Mutations in a nanobody designed against a Sordariales ABM domain-containing protein

Target, an ABM domain-containing protein from Sordariales: MTLPFLVFLYPKPEKLARAEELAQIISDYVKANEPGVLQYQWFRVADDPDGPAIAVKETYADQASLDAHKETPKFAWLVKISQEEDIFRAPLKVLPIDFITGFDRR

Starting nanobody, numbered sequentially along the chain: QVQLVESGGGLVQAGGSLRLSCAASGATSNILRITWFRQAPGKEREFVAAVDPVFDSTTYLPSVKGRFTISRDNAKNTVYLQMSSLKPEDTAVYYCGGLVVTNPRTGDFETYWGQGTQVTVSS

In silico complex, binder last:
Amino acid sequence: MTLPFLVFLYPKPEKLARAEELAQIISDYVKANEPGVLQYQWFRVADDPDGPAIAVKETYADQASLDAHKETPKFAWLVKISQEEDIFRAPLKVLPIDFITGFDRR
Amino acid sequence: QVQLVESGGGLVQAGGSLRLSCAASGATSNILRITWFRQAPGKEREFVAAVDPVFDSTTYLPSVKGRFTISRDNAKNTVYLQMSSLKPEDTAVYYCGGLVVTNPRTGDFETYWGQGTQVTVSS
């Protein structure tokens, strides 16, 4: 059973460009190395009155794929470098989600 | 320049216990993870145990799960492997592998190996 999430990140305004650079680095790694990550999309939240925010839509094939993602060296690095560079102004929000309705017109 | 030194190996009877240490020195701020591996004669090096640096959760080779415990002391830059209920098939050279960031801006990595410590479990 797939595991979909919405994740919200809250970079400091002066760190937004760096946060987006980190997003690109981790997205490229996940695409190349983690076939169990079925969806991994990063969005800049437009016009948030509380400051810049990033939304991430993530879908894992199963629990093992989620666990493996969190065990990768690139993920470990991402956590460490985000702390060392003081990227975020607030804790992330990690929301498991369930599908209600919708479509993708492709 | 990261250096890893394993210690605590030795000869022990089946059913016994040992505690291995992996002490890191040098540019230790670049270490993301220290993982235990082992290599028996004529076999490839195999993963034994790791601790997730983000959530402090642990992963074990199935054959050692419940018998081995990995832990870390970040103040001492040391990772431990507590081995109990040892079996002759646990006989191997135990290595710690350090995953080290070579470019902190882009997250490039290399693995550094210690010299290994011999564990011999007699029947």
């Amino acid at each position: 059973m797939t595991l979909p999430f919405l994740v919200f990140l809250y970079p400091k305004p002066e760190k937004l460009a760096r946060a987006e650079e980190l997003a690109q680095i981790i997205s490229d790694y996940v695409k190349a190395n983690e076939p169990g990550v079925l969806q991994y999309q990063w969005f800049r939240v437009a016009d948030d009155p509380d400051g810049p925010a990033i939304a991430v839509k993530e879908t894992y094939a199963d629990q093992a794929s989620l666990d493996a993602h969190k065990e990768t060296p690139k993920f470990a690095w991402l956590v460490k470098i985000s702390q060392e560079e003081d990227i975020f102004r607030a804790p992330l929000k990690v929301l498991p989600i369930d599908f209600i309705t919708g479509f993708d017109r492709r | 320049q990261v250096q890893l030194v394993e210690s605590g190996g030795g000869l022990v009877q089946a059913g016994g216990s040992l505690r291995l240490s992996c002490a890191a020195s040098g540019a230790t701020s670049n270490i993301l993870r220290i993982t235990w591996f082992r290599q028996a004669p004529g076999k490839e090096r195999e993963f034994v145990a790791a601790v997730d640096p983000v959530f402090d959760s642990t992963t074990y080779l199935p054959s050692v799960k419940g018998r081995f415990t990995i832990s870390r002391d970040n103040a001492k830059n040391t990772v431990y492997l507590q081995m109990s209920s040892l079996k002759p098939e646990d006989t191997a050279v135990y290595y710690c592998g350090g995953l080290v960031v070579t470019n902190p801006r882009t997250g490039d990595f290399e693995t550094y190996w210690g010299q290994g410590t011999q564990v011999t479990v007699s029947s």

All structures here were predicted, and every statement about binding rests on a computed assessment of their interfaces rather than on measurement.

1. The first candidate combined Thr59Ile in CDR2 with Pro104Asn in CDR3, and was more likely to bind than the starting design, by the model. Thr59 had formed a hydrogen bond with target Glu71, whereas isoleucine simply lay against that residue. Pro104 had made a backbone hydrogen bond to target Trp77. Asparagine also bonded to Trp77, and added a backbone hydrogen bond to Arg18 and packing against Ile81 of the target. These additions made position 104 the likelier source of the gain, although neither mutation was tested alone. Both were carried into the running best.

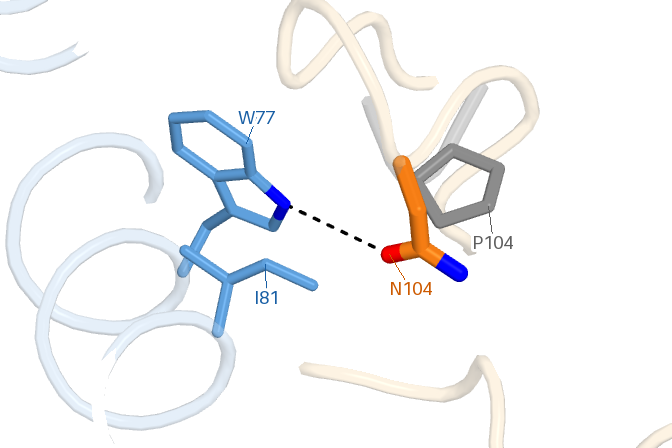
Pro104Asn beside target Trp77 and Ile81, with the old side chain in gray, the new one in orange and target residues in blue. Only one of the repeated predictions is pictured each time, with dashes for its possible hydrogen bonds; the text counts only contacts that most of the models share.

2. Asn104Pro and Asp108Glu, both in CDR3, gave a candidate that ranked lower than the running best. The restored proline made its backbone hydrogen bond to target Trp77 but gave up the contacts with Arg18 and Ile81. Glutamate at 108, like the aspartate before it, only grazed target Lys74. The decline therefore probably came from position 104, where asparagine engaged more of the target than proline did. Neither mutation was kept.

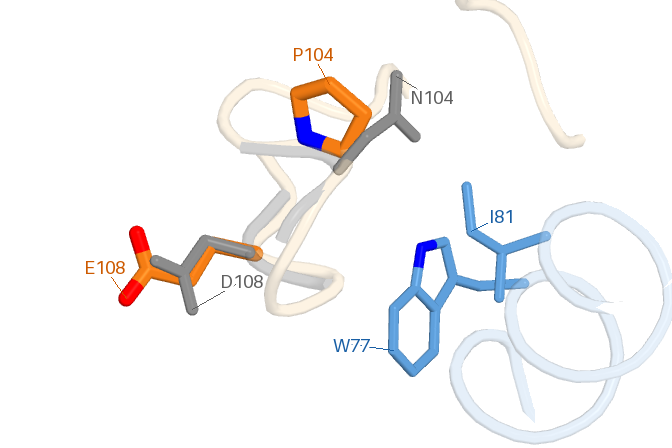
Asn104Pro and Asp108Glu, shown with target Trp77 and Ile81.

3. On its own, Gly107Asp in CDR3 was predicted to weaken binding greatly. Gly107 had made a backbone hydrogen bond to target Lys74, but the mutant could not be placed on the target with confidence. An acidic residue might have seemed a good partner for lysine. Glycine, however, fits where a side chain cannot and adopts backbone angles that other residues disfavor, and either property could have mattered here. Glycine was retained.

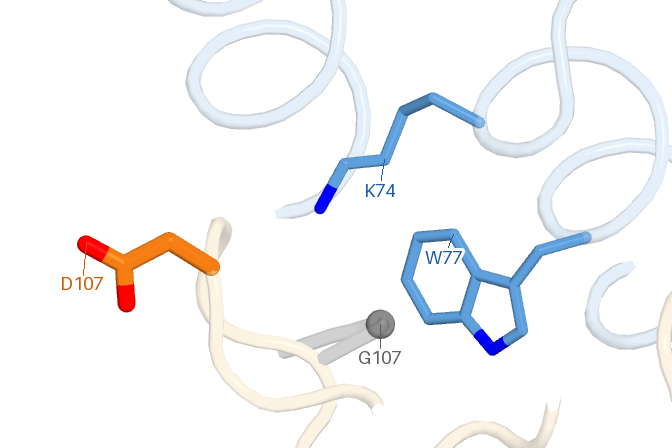
Gly107Asp superimposed on the earlier design's pose, with target Lys74 and Trp77.

4. With the single CDR3 mutation Phe109Trp, the candidate ranked higher than the running best. Phenylalanine had rested against target Pro73, Lys74 and Trp77. Tryptophan kept the first two of these and reached Tyr29 in place of Trp77, while the nanobody's Asn104 lost its hydrogen bond to target Trp77. The larger ring system presumably covered this patch well enough to outweigh those losses, since a broad aromatic face suits a proline ring, a tyrosine and the aliphatic stem of a lysine. Trp109 joined the running best.

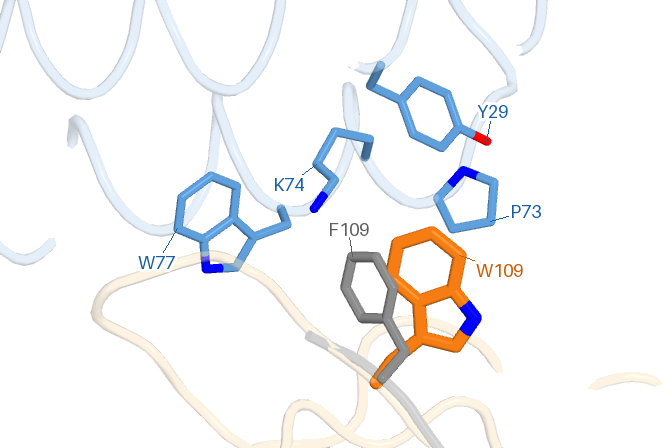
Phe109Trp among target Tyr29, Pro73, Lys74 and Trp77.

5. Pairing Arg105Thr with Gly107Arg in CDR3 left the nanobody far less likely to bind, by the model. No reliable binding arrangement emerged. In the running best, Arg105 formed a salt bridge with target Glu21, and both packed against target Arg18 and bonded to it through the backbone. Threonine could not supply the salt bridge, and arginine at 107 put a long side chain where there had been none. Either change could have been damaging, though replacing the glycine had already proved sufficient in candidate 3. Both were discarded.

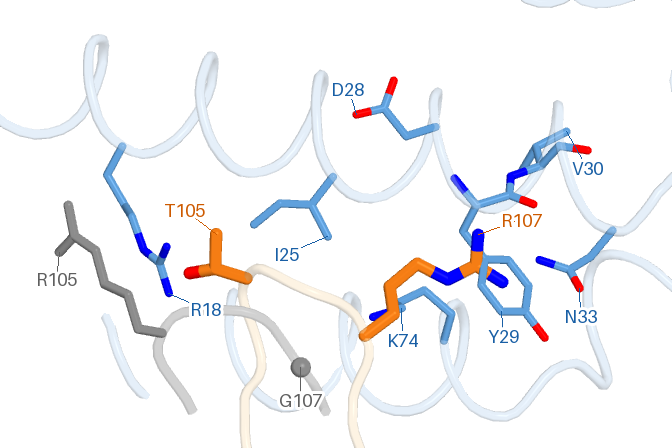
Gly107Arg and Arg105Thr overlaid on the earlier design's pose, with target residues including Arg18, Ile25, Tyr29 and Lys74.

6. The CDR3 mutations Arg105Leu and Asp108Asn were together predicted to weaken binding. Leucine preserved the backbone hydrogen bond to target Arg18 but lost the packing against it and the salt bridge with Glu21. Asparagine at 108 remained in only marginal contact with target Lys74. Removing Arg105 also relieved the closeness of its positive charge to target Arg18, so the result suggested that the arginine's favorable contacts were worth more than this repulsion cost. The loss of charge at 108 may have contributed too, and the running best was unchanged.

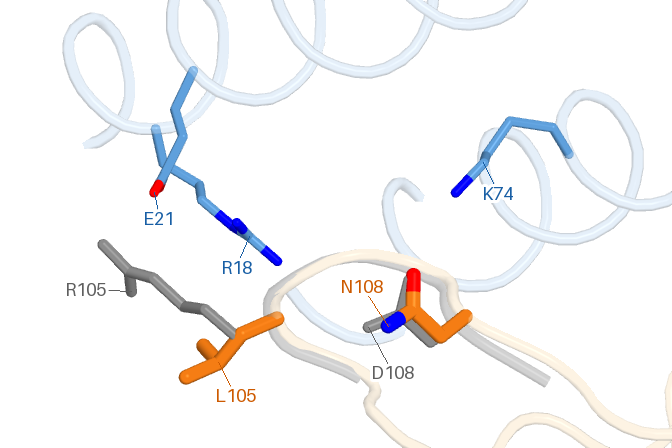
Arg105Leu and Asp108Asn with target Arg18, Glu21 and Lys74.

7. Arg33Lys in CDR1, together with Pro53Leu in CDR2, made the nanobody more likely to bind, by the model. Arg33 had donated a hydrogen bond to the backbone of target Glu71, whereas lysine held no consistent contact, and neither residue at 53 had one. The gains appeared nearby, as the nanobody's Val54 came to lie against target Lys80 and its Phe55 against Ala76 and Val79. Meanwhile, its Ile59 lost contact with target Glu71. CDR2 may have settled more closely onto the target helix, perhaps because the proline no longer restrained it, but the two mutations were not separated. Both were carried forward.

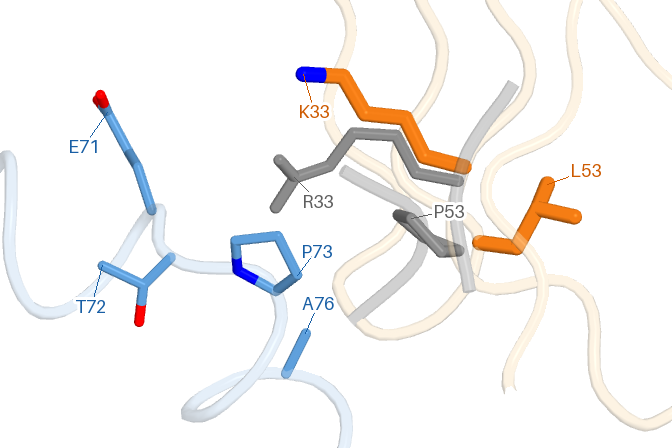
Arg33Lys and Pro53Leu with target Glu71, Thr72, Pro73 and Ala76.

8. A candidate bearing Leu32Ile in CDR1 and Gly107Glu in CDR3 ranked far lower than the running best. Its position on the target was uncertain, so no new contacts could be assigned. Leu32 had packed against target Pro73 and Trp77, and isoleucine, which branches closer to the backbone, might have fitted them differently. The simpler reading was that glutamate, like aspartate, disturbed the backbone contact between position 107 and target Lys74. Neither mutation was adopted.

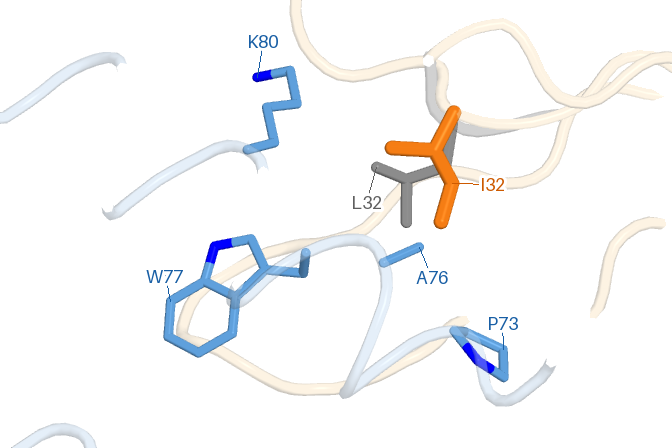
Leu32Ile laid onto the earlier design's pose, near target Pro73, Ala76, Trp77 and Lys80.

9. Ser29Ala in CDR1, combined with Gly107Asp, was predicted to weaken binding severely. Again the nanobody had no dependable placement. Ser29 had bonded to target Lys80 through the backbone, an interaction that alanine could in principle preserve. Because Gly107Asp had been so costly by itself in an earlier background, this candidate revealed little about position 29. Both mutations were dropped.

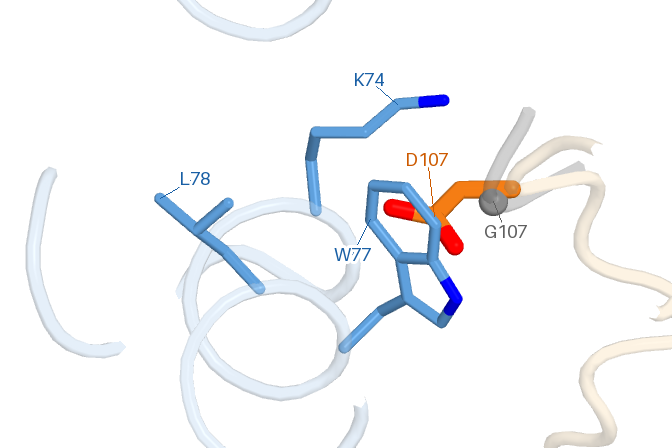
Gly107Asp superimposed on the earlier design's pose, with target Lys74, Trp77 and Leu78.

10. Gly107Asp was then made alone in the running best, and the candidate was much less likely to bind, by the model. The arrangement in which Gly107 bonded to target Lys74 gave way to one that could not be trusted. The gains from Trp109, Lys33 and Leu53 had thus not made the site tolerant of aspartate, and Ser29Ala was not needed to explain the previous result. The glycine stayed.

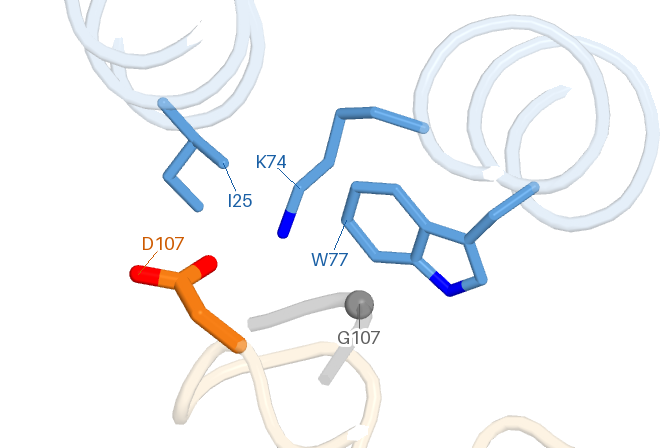
Gly107Asp placed on the earlier design's pose, beside target Ile25, Lys74 and Trp77.

11. Introducing Phe55Met in CDR2 and Asn104Met in CDR3 lowered the ranking. Methionine at 55 still touched target Phe75 and Val79 but no longer Ala76. At 104, methionine packed against target Trp77, Lys80 and Ile81, and the backbone hydrogen bond shifted from Arg18 to Trp77. The nanobody's Lys33 also gained a bond to the backbone of target Glu71. The added contacts did not make a better design, possibly because the aromatic ring at 55 or the link to target Arg18, also lost with proline at 104, mattered more. The running best kept Phe55 and Asn104.

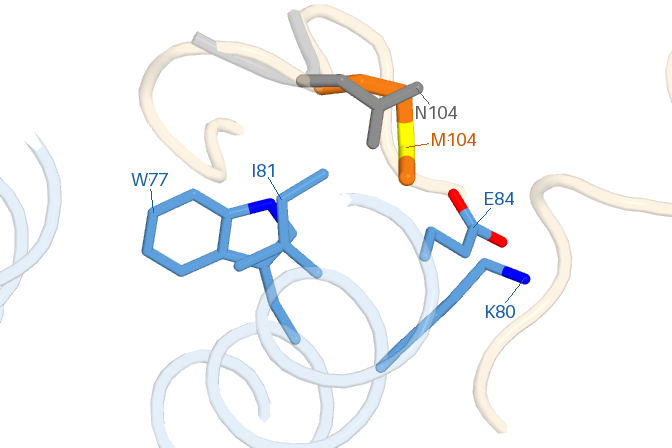
Asn104Met with target Trp77, Lys80, Ile81 and Glu84.

12. Predicted binding weakened sharply with Asn104Arg and Gly107Arg in CDR3. The model found no convincing pose to replace the one in which Asn104 met target Arg18 and Ile81 and Gly107 met Lys74. Both mutations brought bulk and positive charge toward a surface already bearing arginine and lysine, so crowding and repulsion were each plausible. Since acidic residues at 107 had also fared badly, charge alone was an unlikely explanation for that position. The candidate was set aside.

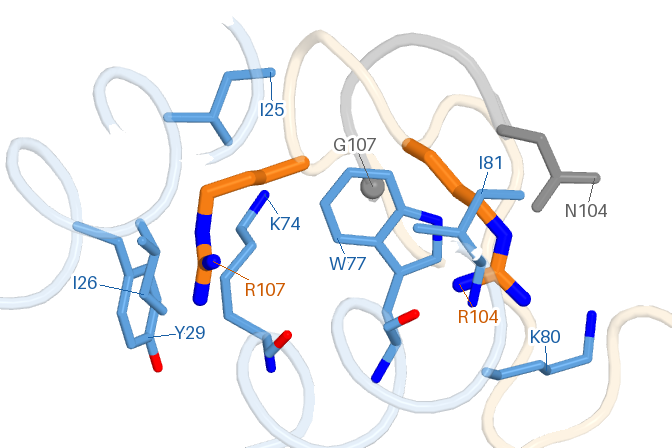
Asn104Arg and Gly107Arg overlaid on the earlier design's pose, with target residues including Ile25, Tyr29, Lys74, Trp77 and Ile81.

13. The combination of Phe55Leu in CDR2 and Gly107Asn in CDR3 ranked far below the running best. It could not be positioned reliably on the target. Leucine offered a smaller, non-aromatic surface where Phe55 had covered target Phe75, Ala76 and Val79, but its effect could not be distinguished from that of losing the glycine. The outcome was consistent with even an uncharged side chain being unwelcome at 107. Neither mutation was retained.

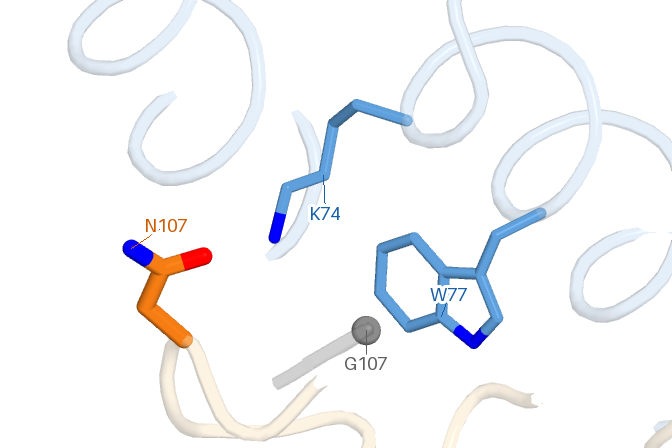
Gly107Asn laid onto the earlier design's pose, with target Lys74 and Trp77.

14. Phe55Trp in CDR2 with Asn103Leu in CDR3 produced a nanobody far less likely to bind, by the model. Its placement was doubtful even though Gly107 was intact. Tryptophan may have been too large for the site that Phe55 occupied against target Phe75, Ala76 and Val79. Asn103 had only brushed target Trp77, but might have helped to shape CDR3. The contacts did not establish which mutation was responsible, and both were rejected.

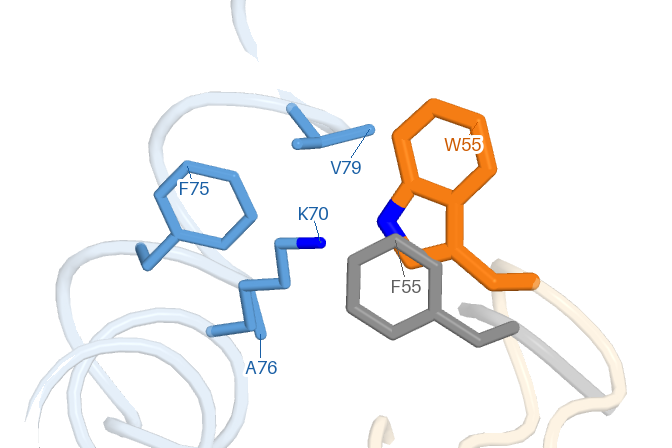
Phe55Trp with target Lys70, Phe75, Ala76 and Val79.

15. The CDR2 mutations Asp52Ser and Ile59Thr were predicted to strengthen binding. Neither position had a persistent contact with the target before or after, and the restored Thr59 did not recover its original hydrogen bond to target Glu71. The one gain was packing of the nanobody's Leu32 against target Ala76. A small adjustment of the loops was possible, but the contacts did not clearly explain the improvement. Both mutations entered the running best.

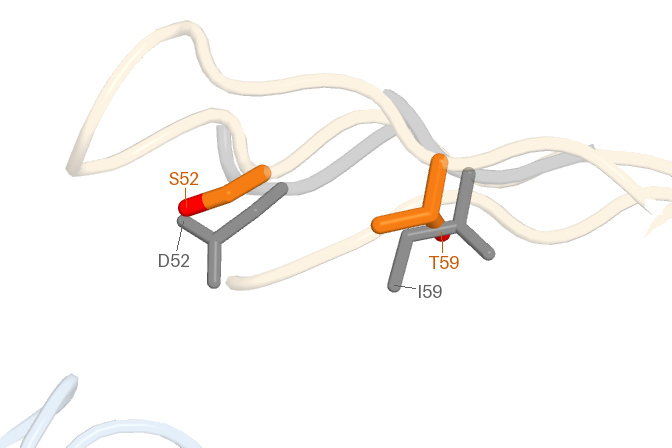
Asp52Ser and Ile59Thr, with no target residue near enough to be drawn.

16. With Asn104Gly and Gly107Leu in CDR3, the candidate fell far below the running best in rank. No credible complex was predicted. Glycine at 104 removed the side chain that had lain against target Ile81, while leucine occupied the position whose backbone had bonded to target Lys74. A hydrophobic residue at 107 had now accompanied the same outcome as acidic, basic and neutral polar ones, which pointed to a need for glycine's small size or flexibility. Both mutations were discarded.

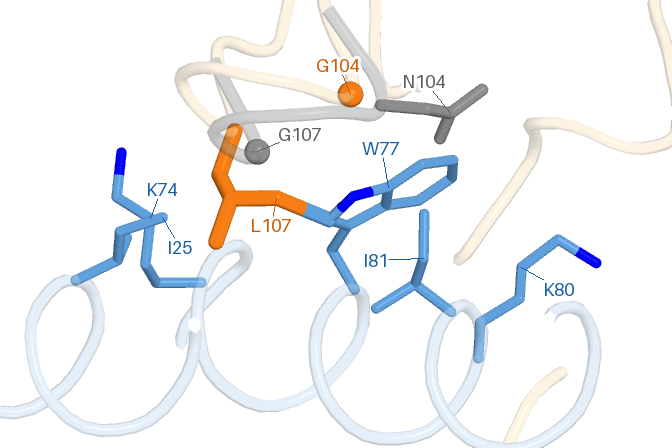
Gly107Leu and Asn104Gly superimposed on the earlier design's pose, with target Ile25, Lys74, Trp77, Lys80 and Ile81.

The best design overall was candidate 15, which carried Arg33Lys, Asp52Ser, Pro53Leu, Pro104Asn and Phe109Trp. It ranked far higher than the starting nanobody, and its interface was predicted with confidence.

Its sequence was: QVQLVESGGGLVQAGGSLRLSCAASGATSNILKITWFRQAPGKEREFVAAVSLVFDSTTYLPSVKGRFTISRDNAKNTVYLQMSSLKPEDTAVYYCGGLVVTNNRTGDWETYWGQGTQVTVSS

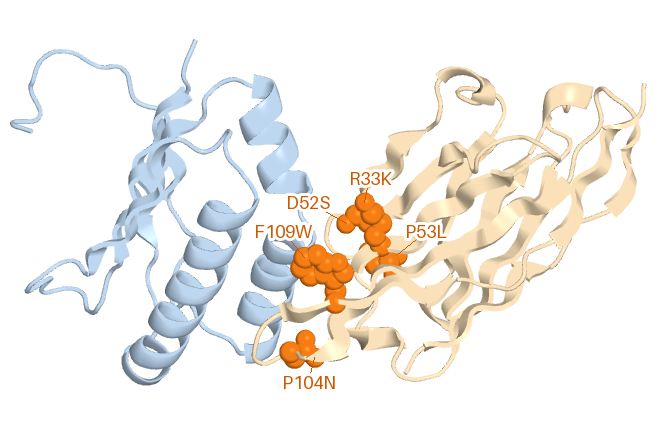
The final complex, with the target in pale blue, the nanobody in pale orange and side chains that differ from the start as orange spheres.

The predictions favored a binder that covered the target's helical surface from Pro73 to Ile81 with nonpolar side chains. In the nanobody, Leu32, Leu99 and Val101 lay over target Pro73, Ala76 and Trp77, while Val54 and Phe55 met target Phe75, Ala76, Val79 and Lys80. A large aromatic at 109 spanned target Tyr29, Pro73 and Lys74, and tryptophan in place of phenylalanine was the only gain traced to a single mutation.

Polar contacts completed the modelled interface. The nanobody's Ser29 made a backbone hydrogen bond to target Lys80, and its Thr106 and Gly107 did so to Lys74, with which its Asp108 formed a salt bridge in the final design. The favored designs had asparagine at 104, against target Arg18 and Ile81, and arginine at 105, paired with target Glu21.

Above all, the predictions argued against any side chain at 107, although only aspartate was tested there alone. More tentatively, because the mutations came in pairs, they disfavored replacing Phe55, Asn104 or Arg105, even where the replacement added hydrophobic contact or removed a nearby like charge.